The target is a Paraburkholderia protein containing an RNA polymerase subunit alpha C-terminal domain.

Target sequence: MNGRVVEFERLESLGLPLRVENCLRSDGLWFIYELCERTEAELRTLRGMGDTSIRSIREALARRGLSLAQ

Starting nanobody, numbered sequentially along the chain: QVQLQESGGGLVQAGGSLRLSCAASGRTSSIWHIGWFRQAPGKEREFVATIVWSDGKTYYTDSVKGRFTISRDNAKNTVYLQMNSLKPDDTAVYYCAAWLKRTEYQRPGRRNRYWGQGTQVTVSS

Structure prediction before any mutation:
């Protein structure tokens, strides 16, 4: 994991497209640390989570020095 | 499993105070942090406050900072939300939620949290 995860910073602070944010929240993610614990493969199992959505997630995390789990 | 029971909701006038309680039972040694969320009519459920079980660190959403205090009583496995200077906008069903330690849900798709049933808080103007 690159960079330092702020322990309880909320998911909405990433500035994701609303549809992507809602998809993640519907899967029960509330905090950025929870997203960083997911792999791309795990996220792709969610309805509507395709290439465009994954790219937006990775870009938002990267702006914070963070990444998805390996 | 973890079970959560909220109590302490009610009707209060603006400017008043309430204290919510969340009693945890079951495998409480599994808990990493436990906190409060709320859902107003017609709105999405939103984060309010959380407390880390082991060291007591607290985190709050901006709209409640300085007015709400989350605390814990380890002997009773109970978390409290002291709500002061209440406003009509604080009206909501308040839910307690517990997040488990990572070691408790390492497999994909495993449940990492448990919710209580909710307690209604109504702040009249």
């Amino acid at each position: 994991m690159n960079g330092r995860v702020v322990e309880f910073e909320r998911l909405e602070s990433l500035g994701l497209p609303l549809r992507v944010e809602n998809c993640l929240r519907s899967d029960g993610l509330w905090f950025i640390y929870e997203l960083c614990e997911r792999t791309e493969a795990e996220l792709r199992t969610l309805r509507g989570m395709g290439d465009t959505s994954i790219r937006s997630i990775r870009e938002a995390l990267a702006r914070r020095g963070l990444s998805l789990a390996q | 499993q973890v079970q959560l029971q909220e109590s302490g909701g009610g009707l209060v006038q603006a400017g008043g105070s309430l204290r919510l309680s969340c009693a945890a039972s079951g495998r409480t040694s599994s808990i990493w942090h436990i906190g409060w969320f709320r859902q107003a009519p017609g709105k999405e459920r939103e984060f309010v406050a959380t407390i880390v079980w082991s060291d007591g660190k607290t985190y709050y959403t901006d709209s409640v900072k300085g007015r709400f205090t989350i605390s814990r009583d380890n002997a009773k496995n109970t978390v409290y939300l002291q709500m002061n200077s209440l406003k009509p906008d604080d009206t909501a069903v308040y839910y307690c939620a517990a997040w488990l330690k990572r070691t408790e849900y390492q497999r994909p798709g495993r449940r990492n949290r448990y919710w209580g049933q909710g307690t209604q808080v109504t702040v009249s103007s």

All structures and effects described here are predictions, and none rests on a binding measurement.

## Mutant 1: Y59E and P108D

Y59E with P108D leaves predicted affinity about the same, so the starting design stays. In CDR2, E59 still packs on target F8 but loses the tyrosine's hydrogen bond to target E7. In CDR3, D108 gives up a faint touch on target E42. Elsewhere, binder W99 gains a hydrogen bond to target Y33 and leaves target W30, while binder W32 leaves target F8.

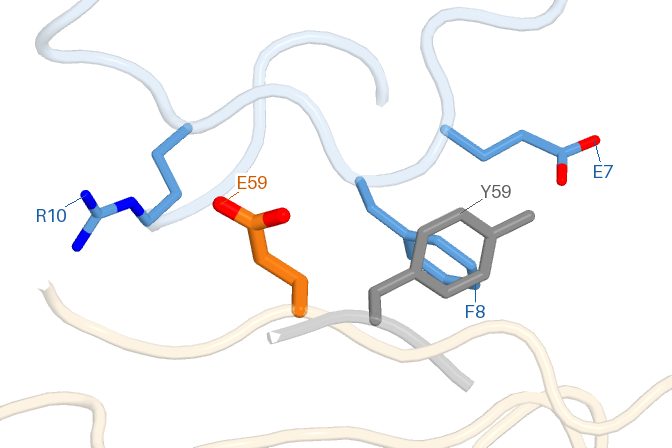
Y59E near target E7, F8 and R10, with the old side chain gray, the new one orange and target residues blue. Only one of the repeated predictions is pictured each time, with dashes for its possible hydrogen bonds; the description keeps to bonds found in a majority of the models.

## Mutant 2: H33K

H33K is predicted to impair binding. The CDR1 histidine packs on target F8 and F31 and hydrogen-bonds to target Y33, whereas the lysine mutant has no reliable pose. A flexible, charged chain probably suits this aromatic patch less well than a compact ring.

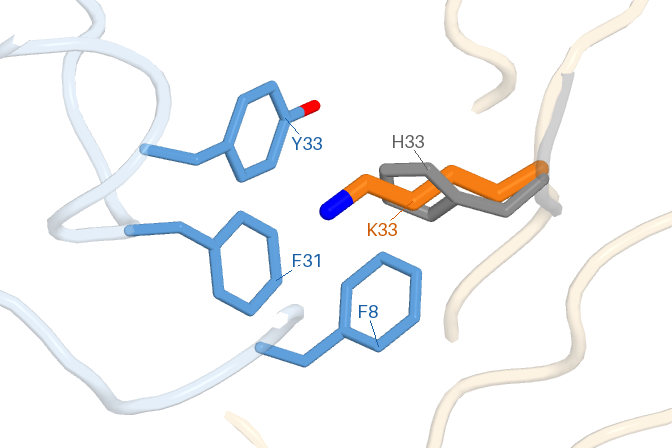
H33K laid onto the earlier design's pose, with target F8, F31 and Y33.

## Mutant 3: H33L and T50S

The predicted effect of H33L with T50S is strongly negative, and the binder cannot be placed with confidence. Leucine cannot make the histidine's hydrogen bond to target Y33. Serine lacks the methyl group of T50, a CDR2 residue that packs on target F8. Either loss could matter.

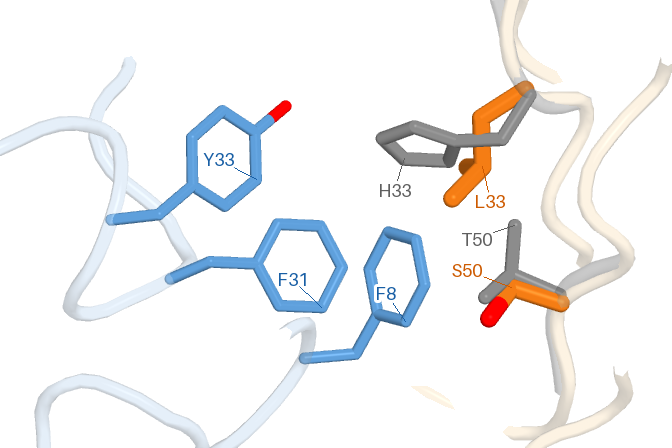
H33L and T50S laid onto the earlier design's pose, with target F8, F31 and Y33.

## Mutant 4: Y105H and N112P

Together, Y105H and N112P are predicted to destabilize the complex greatly. In CDR3, the original Y105 hydrogen-bonds to target E37, and N112 to target E34. The mutant's pose is too uncertain to interpret, though proline restricts the backbone and may distort the loop.

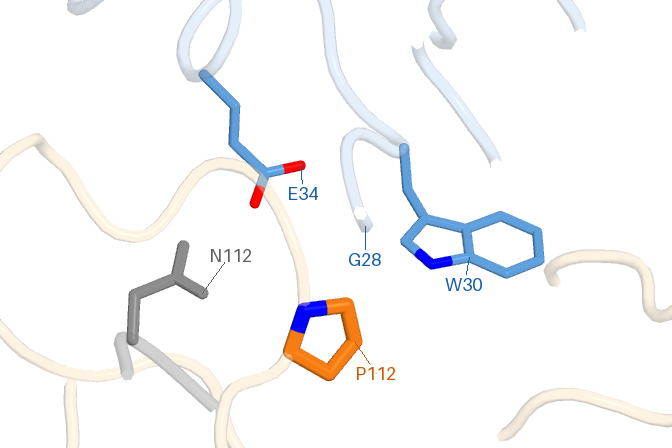
N112P laid onto the earlier design's pose, with target G28, W30 and E34.

## Mutant 5: P108G

With P108G, predicted affinity hardly moves, and the mutation is not kept. The proline only grazes target E42, and glycine makes no lasting contact, so this position seems to contribute little. Binder F37, in the framework, picks up packing on target F31.

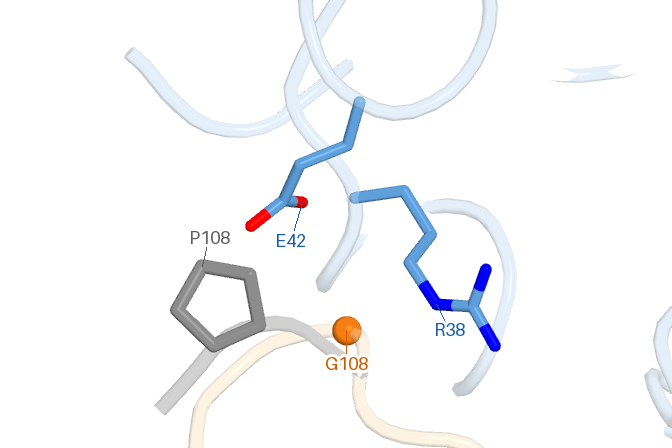
P108G with target R38 and E42.

## Mutant 6: W32L and H33M

Predicted affinity decreases with W32L and H33M, and no dependable pose emerges. W32 packs on target F8 and Y33, beside the contacts of binder H33. Both replacements are hydrophobic but lack rings, suggesting that this patch needs more than a greasy surface.

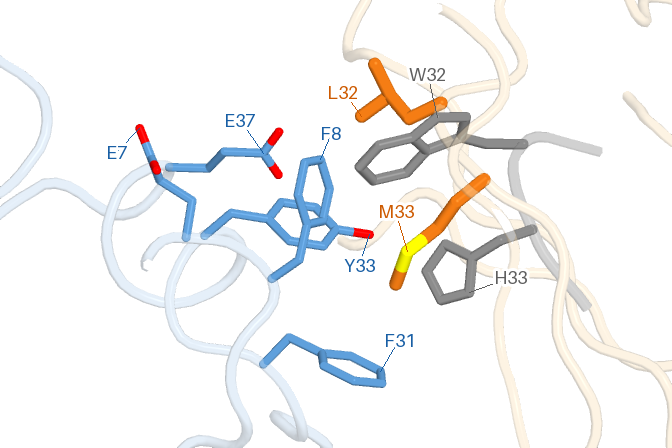
W32L and H33M with target E7, F8, F31, Y33 and E37.

## Mutant 7: Y59W and P108E

The predicted effect of Y59W with P108E is neutral, and neither is adopted. Like glutamate earlier, W59 keeps the packing on target F8 without the hydrogen bond to target E7, so that bond appears dispensable. E108 has no stable partner on the target.

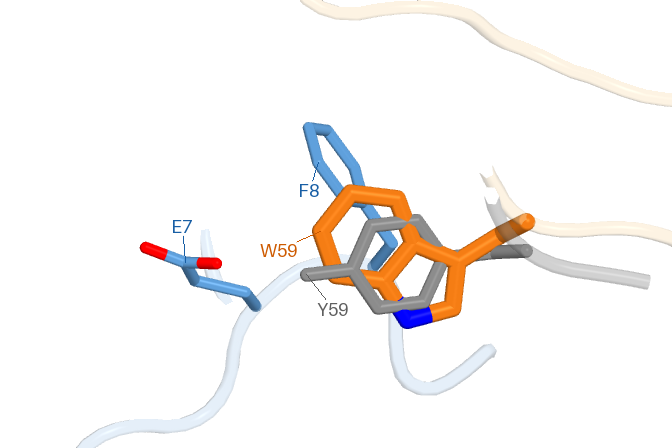
Y59W with target E7 and F8.

## Mutant 8: Y59R

Y59R has a negative predicted effect. Arginine might be expected to pair with target E7, the tyrosine's partner, but the model finds no convincing pose. The contacts do not explain why arginine fares worse here than glutamate or tryptophan.

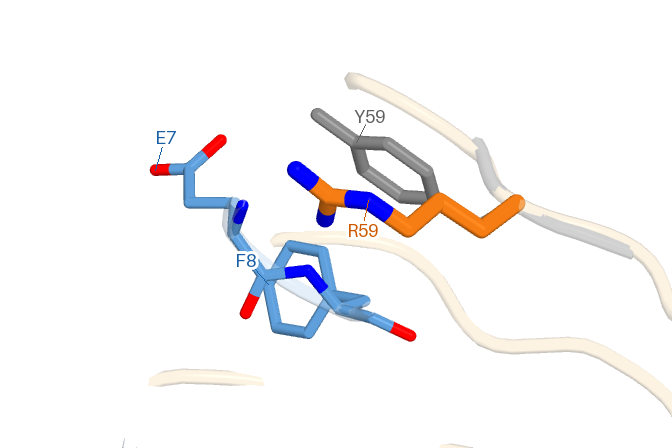
Y59R laid onto the earlier design's pose, with target E7 and F8.

## Mutant 9: W99F and Q106S

W99F with Q106S is predicted to improve binding, and this mutant becomes the best design so far. In CDR3, F99 keeps the tryptophan's packing on target W30 and F31 but loses its packing and hydrogen bond with target E34. Position 106 has no steady contact before or after. The smaller, nonpolar ring may fit better, although neither mutation is tested alone.

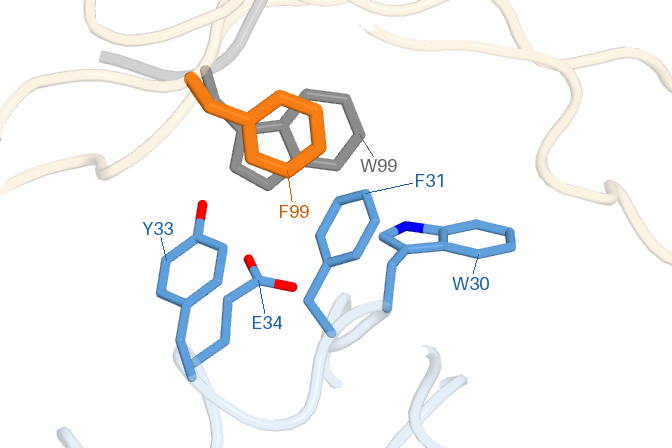
W99F with target W30, F31, Y33 and E34.

## Mutant 10: Y105H

Y105H alone makes little difference to predicted affinity and is set aside. Histidine loses the tyrosine's hydrogen bond and packing with target E37, while binder P108 comes to rest on target E42. This tolerance points toward N112P as the problem in mutant 4, though the background has since changed.

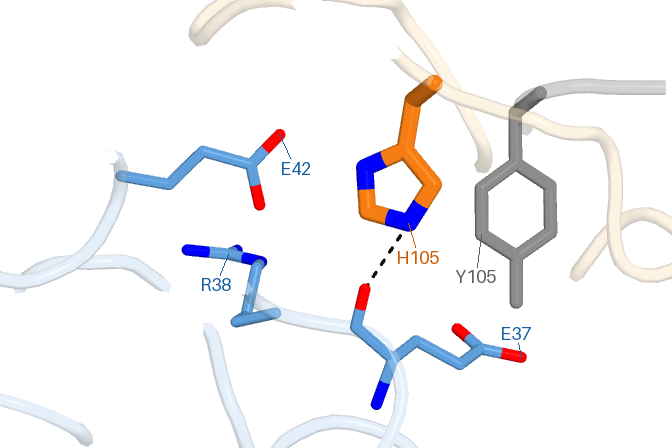
Y105H with target E37, R38 and E42, with the old binder laid onto the new pose.

## Mutant 11: F99P and R113V

Predicted affinity decreases sharply with F99P and R113V, and the binder's placement becomes uncertain. Proline removes the aromatic ring that lies against target W30 and F31. At CDR3 position 113, valine can reproduce neither the arginine's hydrogen bond to the backbone of target G28 nor its salt bridge with target E34.

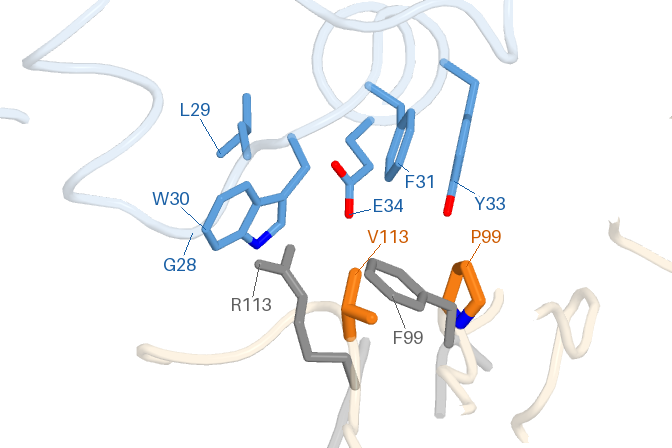
F99P and R113V with target G28, L29, W30, F31, Y33 and E34.

## Mutant 12: R113Q

R113Q is predicted to stabilize the complex and is carried forward. Glutamine keeps the bond to the target G28 backbone and replaces the salt bridge to target E34 with a hydrogen bond, while binder W32 loses a contact with target E7. In the starting design, R113 lies close to target R38, so a neutral donor may satisfy the same partners with less repulsion.

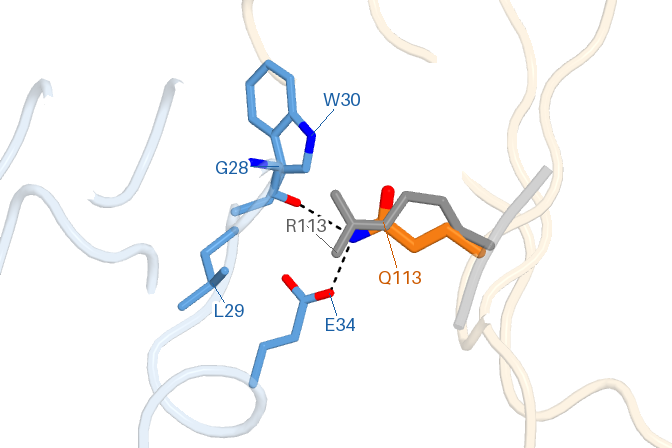
R113Q with target G28, L29, W30 and E34.

## Mutant 13: F99Y

F99Y is predicted to impair binding severely. In the best design so far, F99 packs on target W30, F31 and E34. Tyrosine loses W30, and binder H33 loses target F31. Since the larger tryptophan is tolerated here, the likely trouble is the polar hydroxyl at the ring's tip rather than bulk alone.

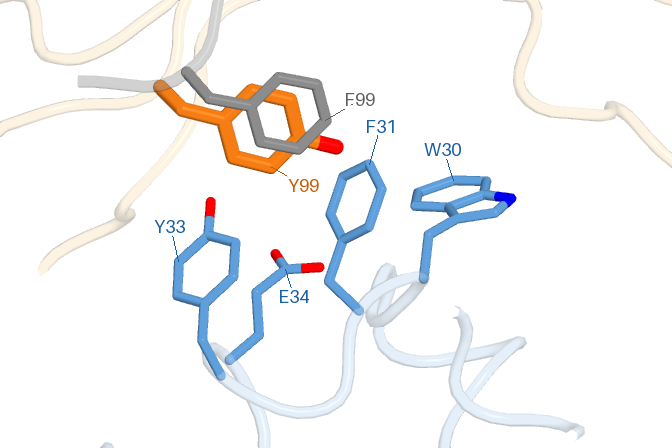
F99Y with target W30, F31, Y33 and E34.

## Mutant 14: W32Y and N112R

Predicted affinity increases with W32Y and N112R, and both join the best design so far. Y32 preserves the packing on target F8 and Y33 and adds a hydrogen bond to target E7. Binder H33 also gains packing on target Y33. R112 trades the asparagine's bond to target E34 for a salt bridge with target E42, and packs on target R38 despite their like charges. Either mutation could supply the gain.

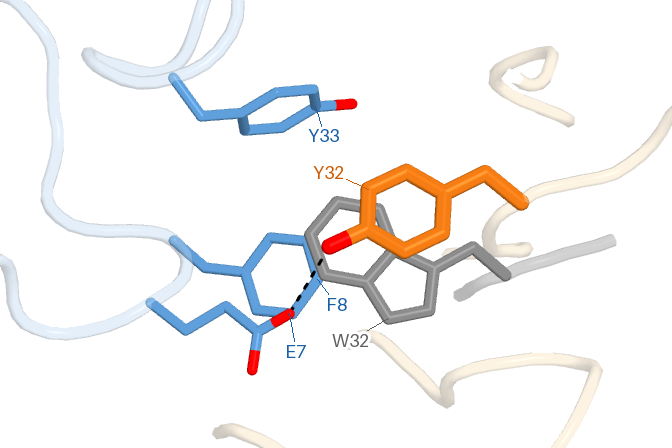
W32Y with target E7, F8 and Y33.

## Mutant 15: Y32S and R102K

Y32S with R102K has a large negative predicted effect. Serine loses the tyrosine's contacts with target E7, F8 and Y33, and binder T50 slips off F8. In CDR3, R102 packs on target E37 and hydrogen-bonds to its backbone, whereas K102 merely brushes it. The missing ring is a plausible cause, but both sites lose contact.

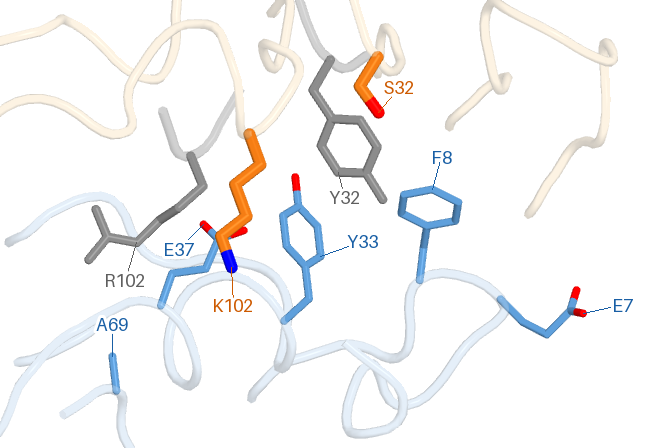
Y32S and R102K with target E7, F8, Y33, E37 and A69.

## Mutant 16: F99H

F99H is predicted to destabilize the complex. Where phenylalanine packs on target W30, F31 and E34, histidine only skims these residues and target Y33. Binder Q113 also loses its hydrogen bond to E34. A smaller, more polar ring probably fills the site poorly.

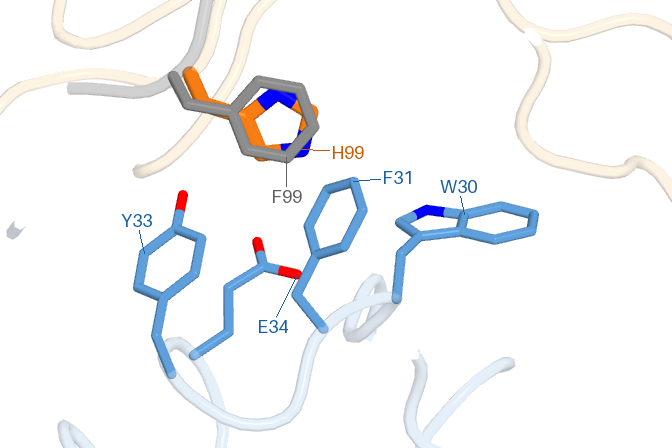
F99H with target W30, F31, Y33 and E34.

## Mutant 17: F99M and R102K

For F99M with R102K, the predicted effect is negative. Methionine loses target F31 and only lightly touches target W30, Y33 and E34, perhaps because it lacks a flat face. K102 packs on target E37 without the backbone hydrogen bond, and binder Q113 again loses its bond to E34.

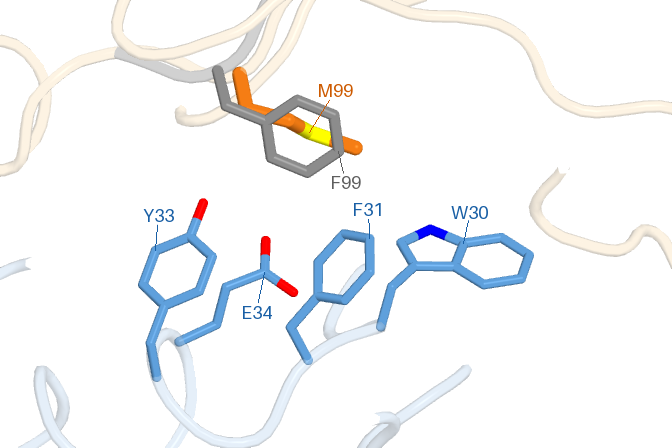
F99M with target W30, F31, Y33 and E34.

## Mutant 18: H33K and T50A

H33K with T50A is predicted to impair binding greatly, leaving no trustworthy pose. Lysine removes the ring that meets target F8, F31 and Y33, and alanine shortens a side chain that packs on F8. H33K alone is already unfavorable in the starting design, so the share of T50A is unclear.

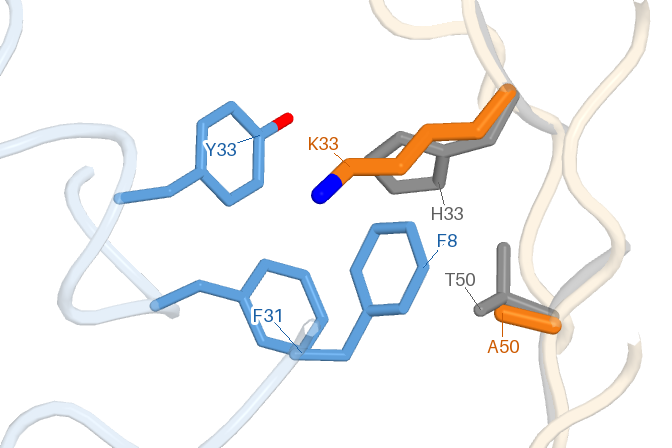
H33K and T50A laid onto the earlier design's pose, with target F8, F31 and Y33.

## What the predictions favor

The best design overall is mutant 14, carrying W32Y, W99F, Q106S, N112R and R113Q. Its predicted binding is far better than that of the starting design, and its modelled interface is moderately confident.

Final sequence: QVQLQESGGGLVQAGGSLRLSCAASGRTSSIYHIGWFRQAPGKEREFVATIVWSDGKTYYTDSVKGRFTISRDNAKNTVYLQMNSLKPDDTAVYYCAAFLKRTEYSRPGRRRQYWGQGTQVTVSS

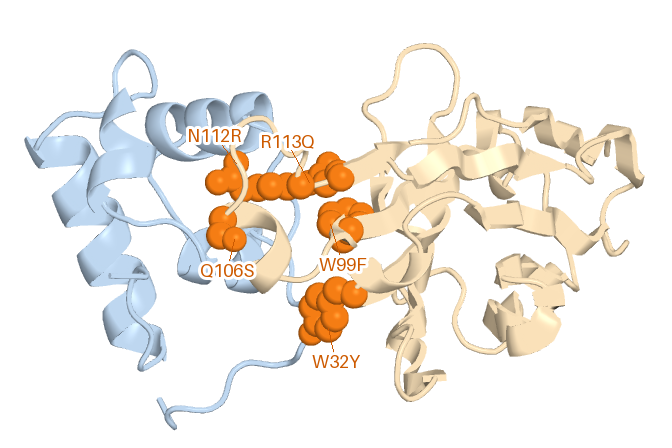
The final complex, with the target pale blue, the binder pale orange and side chains that differ from the start as orange spheres.

The predictions favor rings against the target's aromatic patch of F8, W30, F31 and Y33: tyrosine or tryptophan at binder position 32, histidine at 33 and phenylalanine at 99. Binder T50, V52 and Y59 add packing on F8. Framework residues F37, R45, F47 and W115, never varied here, cover W30 and F31, while framework E44 pairs with target R25.

Around this patch, the favored design offers hydrogen-bond donors to the target's polar groups: binder Y32 to E7, R102 to the E37 backbone, R112 to E42, and a neutral Q113 to E34 and the G28 backbone. Binder positions 105 and 108 tolerate the changes tried, as does 59, except for arginine.

The clearest changes to avoid are tyrosine or histidine at binder position 99, lysine at 33 and arginine at 59. Removing the ring at 32 or 99, shortening T50, lysine at 102, proline at 112 and valine at 113 also look unfavorable, though each appears only in paired mutations.